# Tuning a minibinder against a bacterial RNA-binding protein

The target is an RNA-binding protein from Gammaproteobacteria, possibly a single domain of it: MLDKKQKRHLKARAHPLRPVVLTGQLGLTEAVLAEIDRALTAHELIKVRINAEDRQARREMAQQICDRLDAELVQILGHVATLYRENPEE

The starting design is an 84-residue minibinder: MKITEEQWNLMIEYIEEGFKIGPKYFDDEDYQIFLEAKNSGDPVLVLGVLRAMYYTLEGVPYDPEIAELLKKAKKLLEEIKAQN

The predicted pose of the binder on its target:
């Protein structure tokens, strides 16, 4: 769970990141989820470009990704979702 | 982060242009995020908005006005990266 101060900090950290994963016309496939999972494991903070055609569909897909991968949604702006998942250390 | 006043003005200009020529890819919530970043005075937040606009429009069907904007925005983004 991220509070307002944590989200502001993550937005500042995320600004130089280019999207590491793009969703295609097939939507949210298992292959796409696996790629996002690997990216979150490697970087904890990533951007994903979501190619759904309307904003409601993009929001639903971003939330679905976060639910499936135990990630937090930091921001959606246009087609770009910023995701965060802290690596487990203990 | 170091940016010039000219670079700040260009970031604002290119973001506004993106909203104007690609209105179906953004909504009022996106515009409010931009306004918050601009009003904060924080170039890091505005740069984040510019990059989100860039990556959003990069993936849409070809349009010559969008292509021209992306060229300009890419040049500005590379310039700022080289400085920082």
């Amino acid at each position: 769970m991220l509070d307002k101060k944590q989200k502001r900090h993550l937005k500042a950290r995320a600004h130089p990141l280019r999207p590491v994963v793009l969703t295609g016309q097939l939507g949210l496939t298992e292959a796409v989820l696996a790629e996002i999972d690997r990216a979150l494991t490697a970087h904890e903070l990533i951007k994903v470009r979501i190619n759904a055609e309307d904003r409601q569909a993009r929001r639903e897909m971003a939330q679905q990704i976060c639910d499936r991968l135990d990630a937090e949604l930091v921001q959606i702006l246009g087609h770009v979702a910023t995701l965060y998942r802290e690596n487990p250390e203990e | 982060m170091k940016i010039t006043e000219e670079q700040w003005n260009l970031m604002i200009e290119y973001i506004e242009e993106g909203f104007k020529i690609g209105p179906k890819y953004f909504d009022d919530e996106d515009y409010q995020i931009f306004l918050e970043a601009k009003n904060s005075g924080d170039p890091v937040l505005v740069l984040g908005v510019l990059r989100a606009m860039y990556y959003t429009l990069e993936g849409v069907p070809y349009d010559p006005e969008i292509a021209e904007l992306l060229k300009k925005a890419k040049k500005l983004l590379e310039e700022i990266k080289a400085q920082n």

The target site is rich in basic side chains, with a hydrophobic patch around Leu77. The binder's third helix runs past the target's His15, Arg18, Pro19 and Arg49. Binder residues Phe26, Ile33, Val49 and Ala52 gather around the target's Leu77, while Asp27, Glu29 and Asp30 pair with its Arg55.

Every structure and every effect on binding here is computed, not measured. Each variant is built on, and compared with, the best design so far, called the template.

## 1. D27N, R51K and A52D

The predicted effect of D27N, R51K and A52D on binding is positive. Binder Ala52 only rests against the target's Leu77. Asp52 keeps that contact, reaches Val80, and adds a salt bridge to Lys47 and a hydrogen bond to Gln75. Binder Lys51 preserves the hydrogen bond to the target's His15 backbone, and Asn27 trades a salt bridge with target Arg55 for a hydrogen bond.

Asp52 is a plausible source of the gain, though it is not tested alone. All three mutations enter the template.

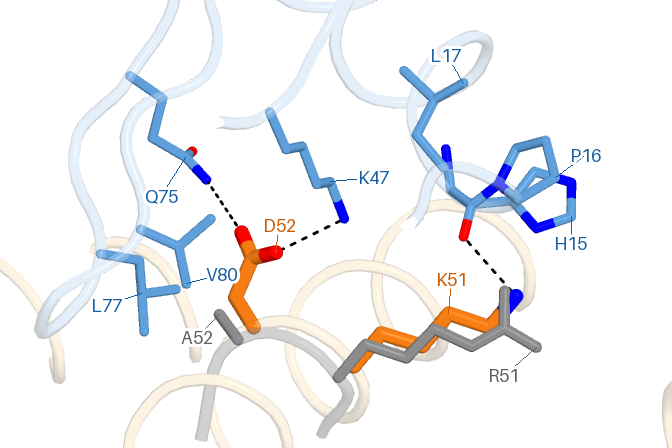
A52D and R51K near target His15, Lys47, Gln75 and Leu77, with old side chains in gray, new ones in orange and target residues in blue. These views use one predicted model apiece and draw its polar contacts as dashes; the text counts only contacts that most of the models share.

## 2. I33D, L45Y and T56S

I33D, L45Y and T56S together are predicted to be strongly unfavorable, and no reliable complex emerges. In the template, binder Ile33 lies against the target's Gln75 and Leu77, Leu45 against Arg8, Lys11 and Ala12, and Thr56 against Gly78 and His79. Placing a charge beside Leu77 may be costly, but the three effects cannot be separated.

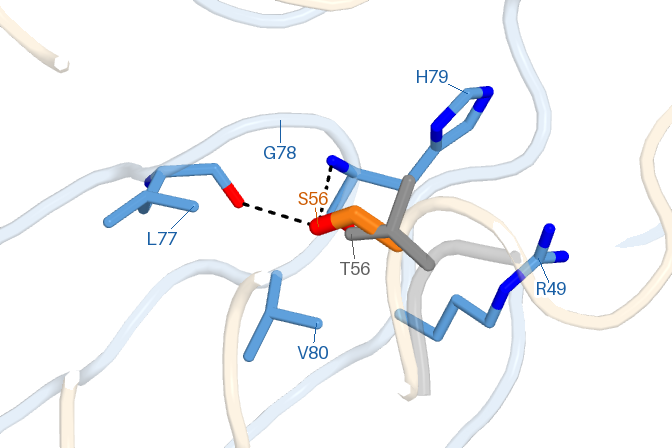
T56S near target Arg49, Gly78 and His79.

## 3. Y25K and D42G

Here is what Y25K and D42G do to this binder: they sharply lower its predicted affinity, leaving the binding mode uncertain. Binder Tyr25 only grazes the target's Arg58, Gly78 and His79, while Asp42 forms a salt bridge with Arg8. Adding a positive charge and removing a negative one probably both suit this basic surface poorly.

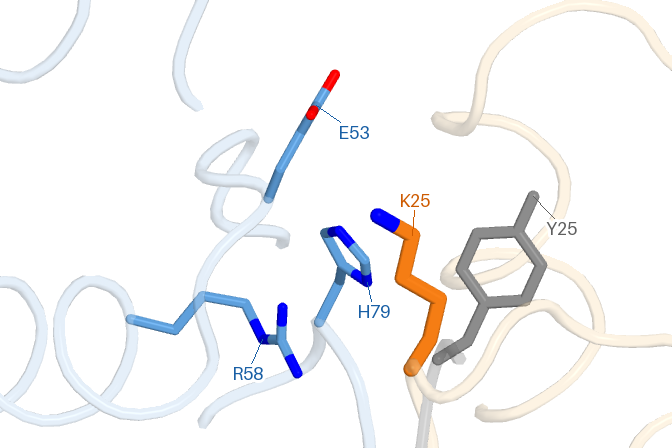
Y25K near target Glu53, Arg58 and His79.

## 4. I33R and D52F

Calculations indicate that I33R and D52F strongly disfavor complex formation, with no dependable pose. Phenylalanine at binder position 52 cannot reproduce aspartate's polar bonds to the target's Lys47 and Gln75. Arginine at 33 replaces a hydrophobic partner of target Leu77 with a long cation. Either could explain the loss.

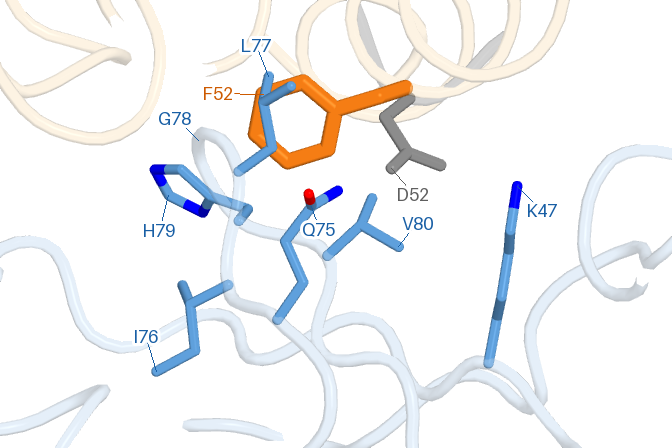
D52F, laid onto the template's pose, near target Lys47, Gln75 and Leu77.

## 5. K51Y, Y55D and G59Q

K51Y, Y55D and G59Q, placed in the template, leave predicted binding about where it was. Binder Tyr51 leans on the target's Arg18, giving up lysine's contacts with His15. Asp55 replaces ring packing on Arg18 with a salt bridge, and Gln59 settles against target Arg49. Elsewhere, binder Asp42 loses its salt bridge to target Arg8.

A tie can conceal gains and losses that cancel. The template stays as it is.

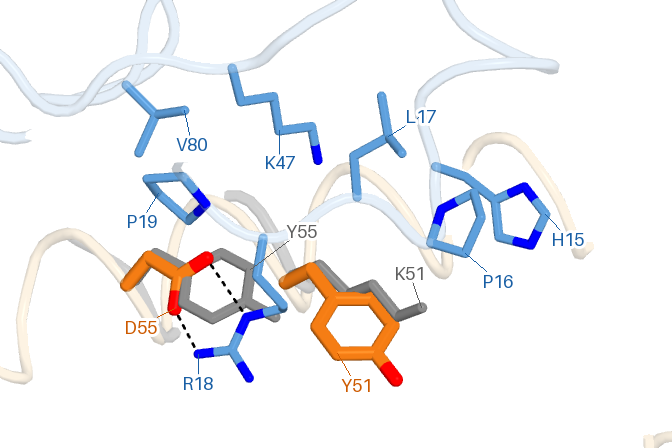
Y55D and K51Y near target His15, Pro16, Arg18 and Pro19.

## 6. K51Y

Against the template, the K51Y variant wins on predicted affinity. Binder Lys51 touches the target's His15 and hydrogen-bonds to its backbone. Tyr51 gives up that bond but lies against both His15 and Pro16. A broad, uncharged ring probably fits these cyclic side chains, and their basic surroundings, better than lysine does.

This suggests that the other mutations in variant 5 offset a benefit. Tyr51 joins the template.

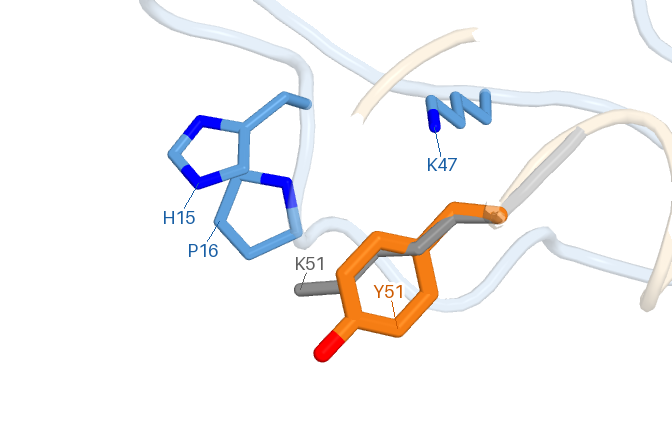
K51Y near target His15, Pro16 and Lys47.

## 7. E29Q, D52L and Y55Q

The computed effect of E29Q, D52L and Y55Q is strongly negative, and the binder finds no convincing placement. The mutations remove the charges that pair binder Glu29 with target Arg59 and binder Asp52 with target Lys47. They also remove the ring that covers the target's Arg18 and Pro19. With so much altered, no single cause stands out.

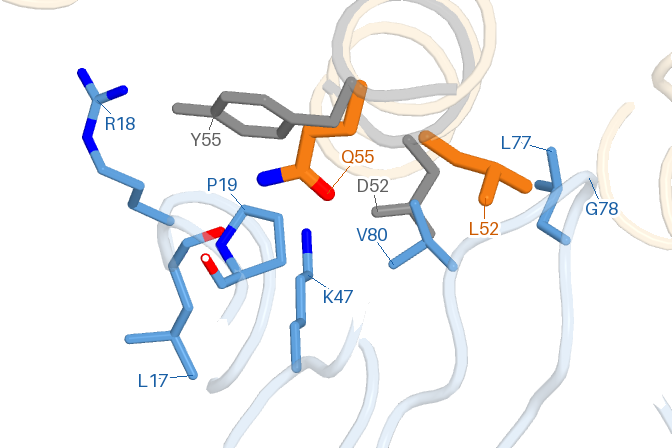
D52L and Y55Q, laid onto the template's pose, near target Arg18, Pro19, Lys47 and Leu77.

## 8. Y55Q

Y55Q alone is unfavorable in the prediction. Binder Gln55 gains hydrogen bonds to the target's Lys47 and Leu17 backbone and still touches Pro19, but it loses tyrosine's packing on Arg18. Binder Val44 and Leu45 also shed contacts with target His15, Lys11 and Ala12. New hydrogen bonds apparently do not repay the lost packing.

The drop is milder than in variant 7, implicating E29Q, D52L or both there.

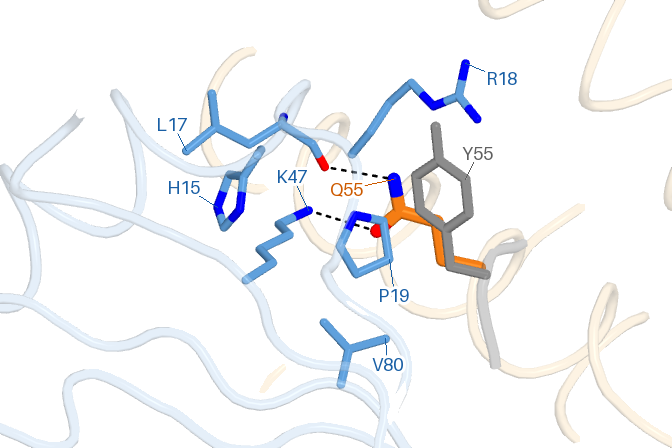
Y55Q near target Leu17, Arg18, Pro19 and Lys47.

## 9. F19M and Y55Q

Together, F19M and Y55Q lower the binder's predicted affinity. Binder Phe19, in the first helix, has no steady contact with the target, and Met19 only brushes Leu77. Gln55 makes the same exchange as before, leaving target Arg18 for new hydrogen bonds. Small gains near the target's Arg55 and Arg58 do not rescue the variant.

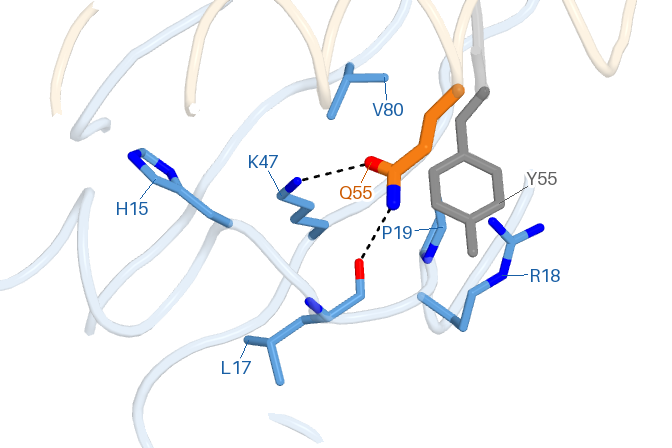
Y55Q near target His15, Leu17, Arg18, Pro19 and Lys47.

## 10. F19M and G48D

Calculations indicate that F19M and G48D favor complex formation. Binder Gly48 scarcely reaches the target. Asp48 fills the space beside target Lys11 and His15, forms salt bridges with Lys11 and Lys47, and hydrogen-bonds to His15. Binder Glu58 also gains a salt bridge to target Arg18, while Val44 shifts from His15 toward Arg8.

Met19 again barely reaches target Leu77, so the contacts point to Asp48, although this pair does not isolate it. Both mutations are carried forward.

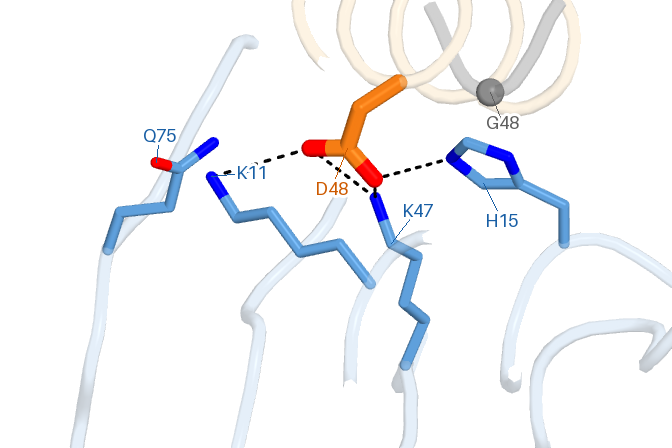
G48D near target Lys11, His15, Lys47 and Gln75.

## 11. Y55S

Placed in the template, Y55S shifts predicted binding unfavorably. Binder Ser55 keeps its backbone hydrogen bond to the target's Arg49, but no longer packs on Arg18 or Pro19. The salt bridge from binder Glu58 to Arg18 also disappears. As with glutamine, the likely cost is weaker engagement of that arginine.

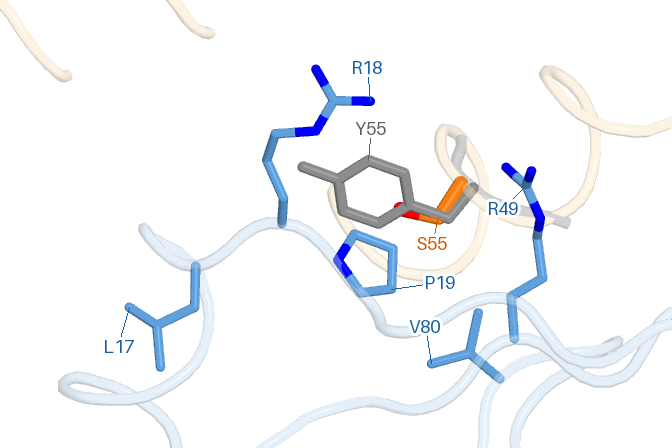
Y55S near target Arg18, Pro19 and Arg49.

## 12. D48S

Against the template, the D48S variant loses heavily on predicted affinity. Binder Ser48 still touches the target's His15 but loses the hydrogen bond to it and the salt bridges to Lys11 and Lys47. Binder Asp52 also lets go of target Gln75. This single mutation shows how much the modelled interface depends on Asp48, probably through its charge.

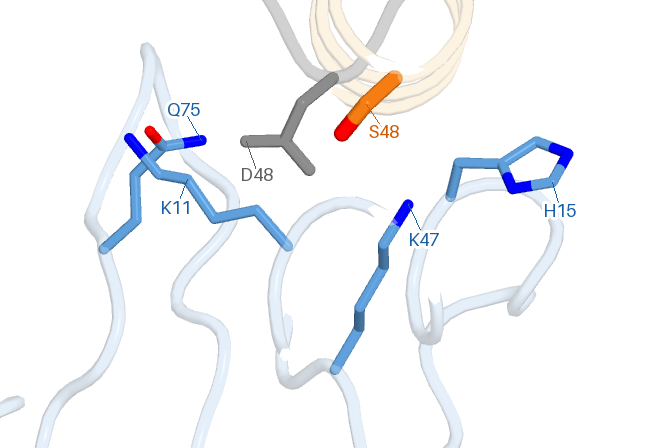
D48S near target Lys11, His15, Lys47 and Gln75.

## 13. G59A

The predicted effect of G59A on binding is essentially neutral. Binder Gly59, at the end of the third helix, skims the target's Arg49 and Asn51. Alanine's methyl group rests on Arg49, but this small peripheral contact seems to add little. The template keeps glycine.

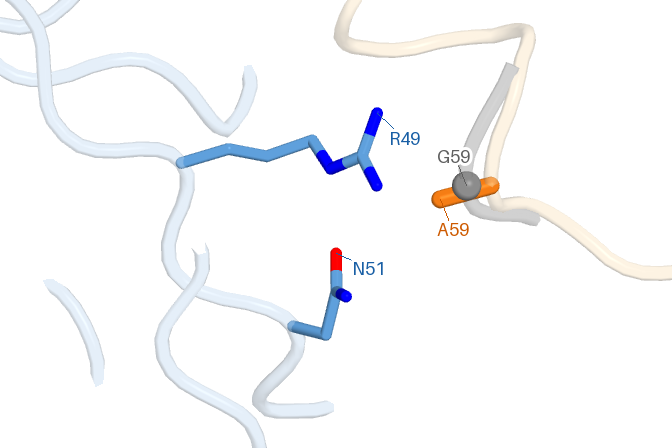
G59A near target Arg49 and Asn51.

## 14. D48H and T56S

D48H with T56S is strongly unfavorable in the calculations. Binder His48 packs against the target's Lys11, Ala14 and His15 but forms none of aspartate's salt bridges. Ser56 retains threonine's contacts with target Gly78 and His79 and adds hydrogen bonds involving Arg49 and Leu77. Given variant 12, losing the carboxylate at 48 is the likelier cause.

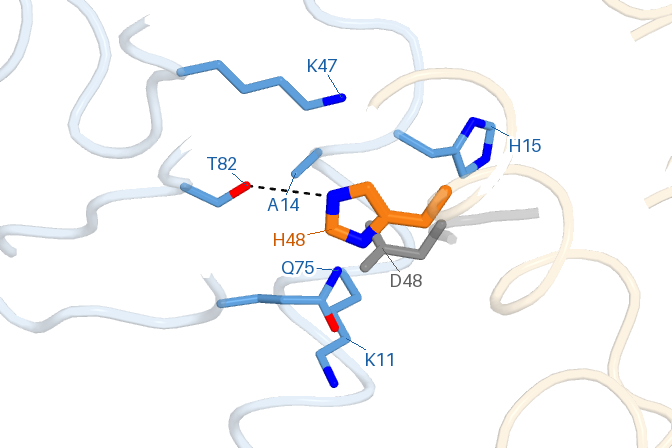
D48H near target Lys11, Ala14, His15 and Lys47.

## 15. N27D and V44E

N27D and V44E reduce the binder's predicted affinity. Binder Asp27 restores a salt bridge with the target's Arg55. Glu44 keeps valine's contact with target Ala12 but moves from Arg8 to His15, gaining no salt bridge. Meanwhile, binder Asp48 loses its bridge to target Lys11.

Extra negative charge is therefore no guarantee of improvement, perhaps because it can disturb an existing pairing.

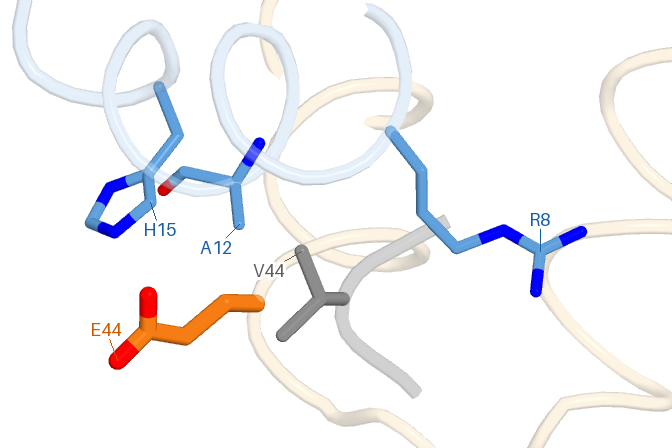
V44E near target Arg8, Ala12 and His15.

## 16. F26T, D30I and D48W

Calculations indicate that F26T, D30I and D48W strongly disfavor the complex, which has no trustworthy arrangement. The binder loses the Phe26 ring that covers target Leu77 and Gly78, the Asp30 charge that pairs with Arg55, and the Asp48 charge between Lys11 and Lys47. The last loss might suffice, so this says little about the others.

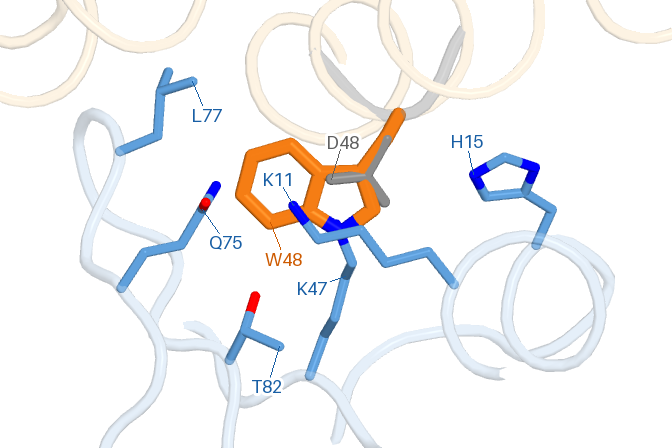
D48W, laid onto the template's pose, near target Lys11, His15 and Lys47.

## 17. D30E

Placed in the template, D30E sharply weakens predicted binding, and the pose becomes uncertain. Binder Asp30 pairs with the target's Arg55, packs on Leu77 and hydrogen-bonds to the Gly78 backbone. Glutamate has the same charge but is one methylene longer, which probably prevents it from satisfying these partners together. A chemically conservative mutation can still be geometrically disruptive.

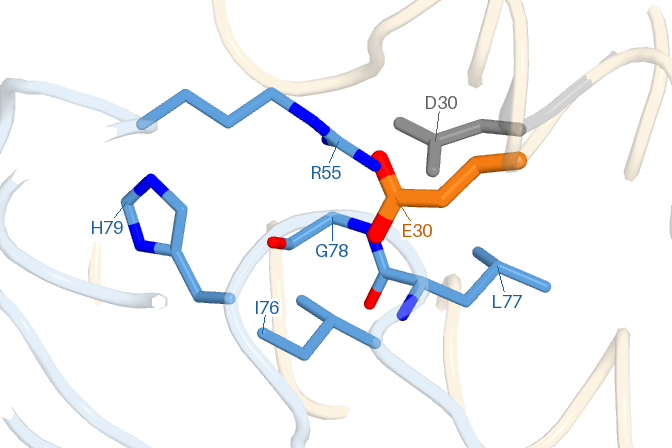
D30E, laid onto the template's pose, near target Arg55, Leu77 and Gly78.

## 18. F26L and I33F

Against the template, the F26L and I33F variant falls far behind on predicted affinity, with no well-defined complex. Both original binder residues pack on the target's Leu77, and Phe26 also covers Gly78. The replacements remain hydrophobic, but one is smaller and the other bulkier. Shape seems to matter here, though either mutation could be responsible.

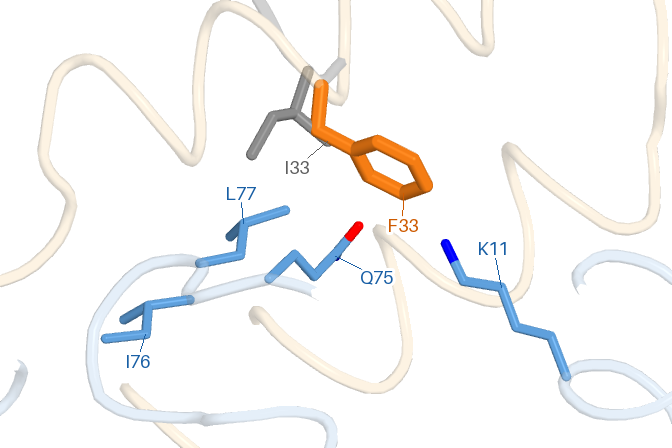
I33F, laid onto the template's pose, near target Gln75, Ile76 and Leu77.

## 19. E29K and G59A

The computed effect of E29K and G59A is strongly negative, and no credible pose results. G59A alone is about neutral on this template, which points to E29K. Binder Glu29 forms a salt bridge with the target's Arg55, and lysine would likely turn that attraction into repulsion.

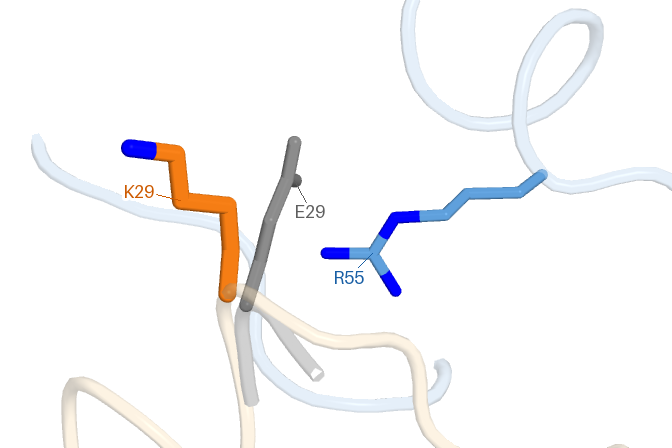
E29K, laid onto the template's pose, near target Arg55.

## The resulting design

The best design is variant 10, which differs from the start by F19M, D27N, G48D, R51Y and A52D. It is predicted to bind far better than the starting design, with a confidently modelled interface.

Its sequence is: MKITEEQWNLMIEYIEEGMKIGPKYFNDEDYQIFLEAKNSGDPVLVLDVLYDMYYTLEGVPYDPEIAELLKKAKKLLEEIKAQN

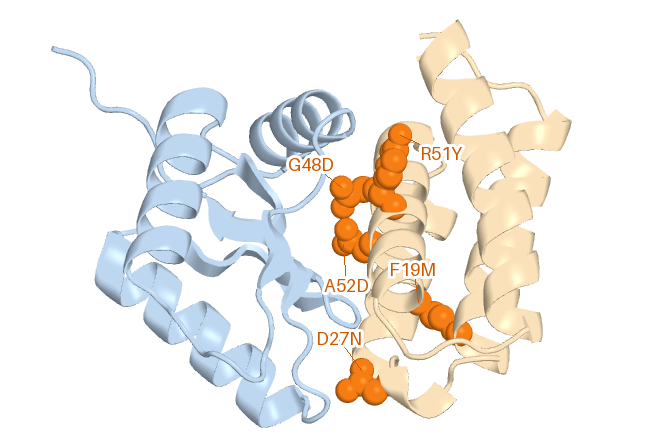
The whole final complex, with the target in pale blue, the binder in pale orange and side chains that differ from the start as orange spheres.

## What this target wants from a binder

The predictions favor acidic side chains placed precisely against the target's basic residues. Binder Asp48 bridges target Lys11 and Lys47, and Asp52 engages Lys47 and Gln75, although its contribution is never isolated. Binder Glu29 and Asp30 hold target Arg55, with position 30 preferring the shorter acid. Binder Asp42 and Glu58 add pairings with target Arg8 and with Arg18 and Arg49, respectively.

They also favor tyrosine at binder positions 51 and 55, lying against the target's His15 and its Arg18 and Pro19. Around target Leu77, the best design keeps hydrophobic Phe26, Ile33 and Val49, with Thr56 against the neighboring Gly78 and His79. Position 59 tolerates alanine without clear gain.

The calculations argue against removing the charge at 48, lengthening Asp30, putting a positive charge at 29, or replacing Tyr55 with a smaller neutral residue. Reshaping the residues around target Leu77 and adding an acid at binder position 44 also look risky, though that evidence comes only from combined mutations.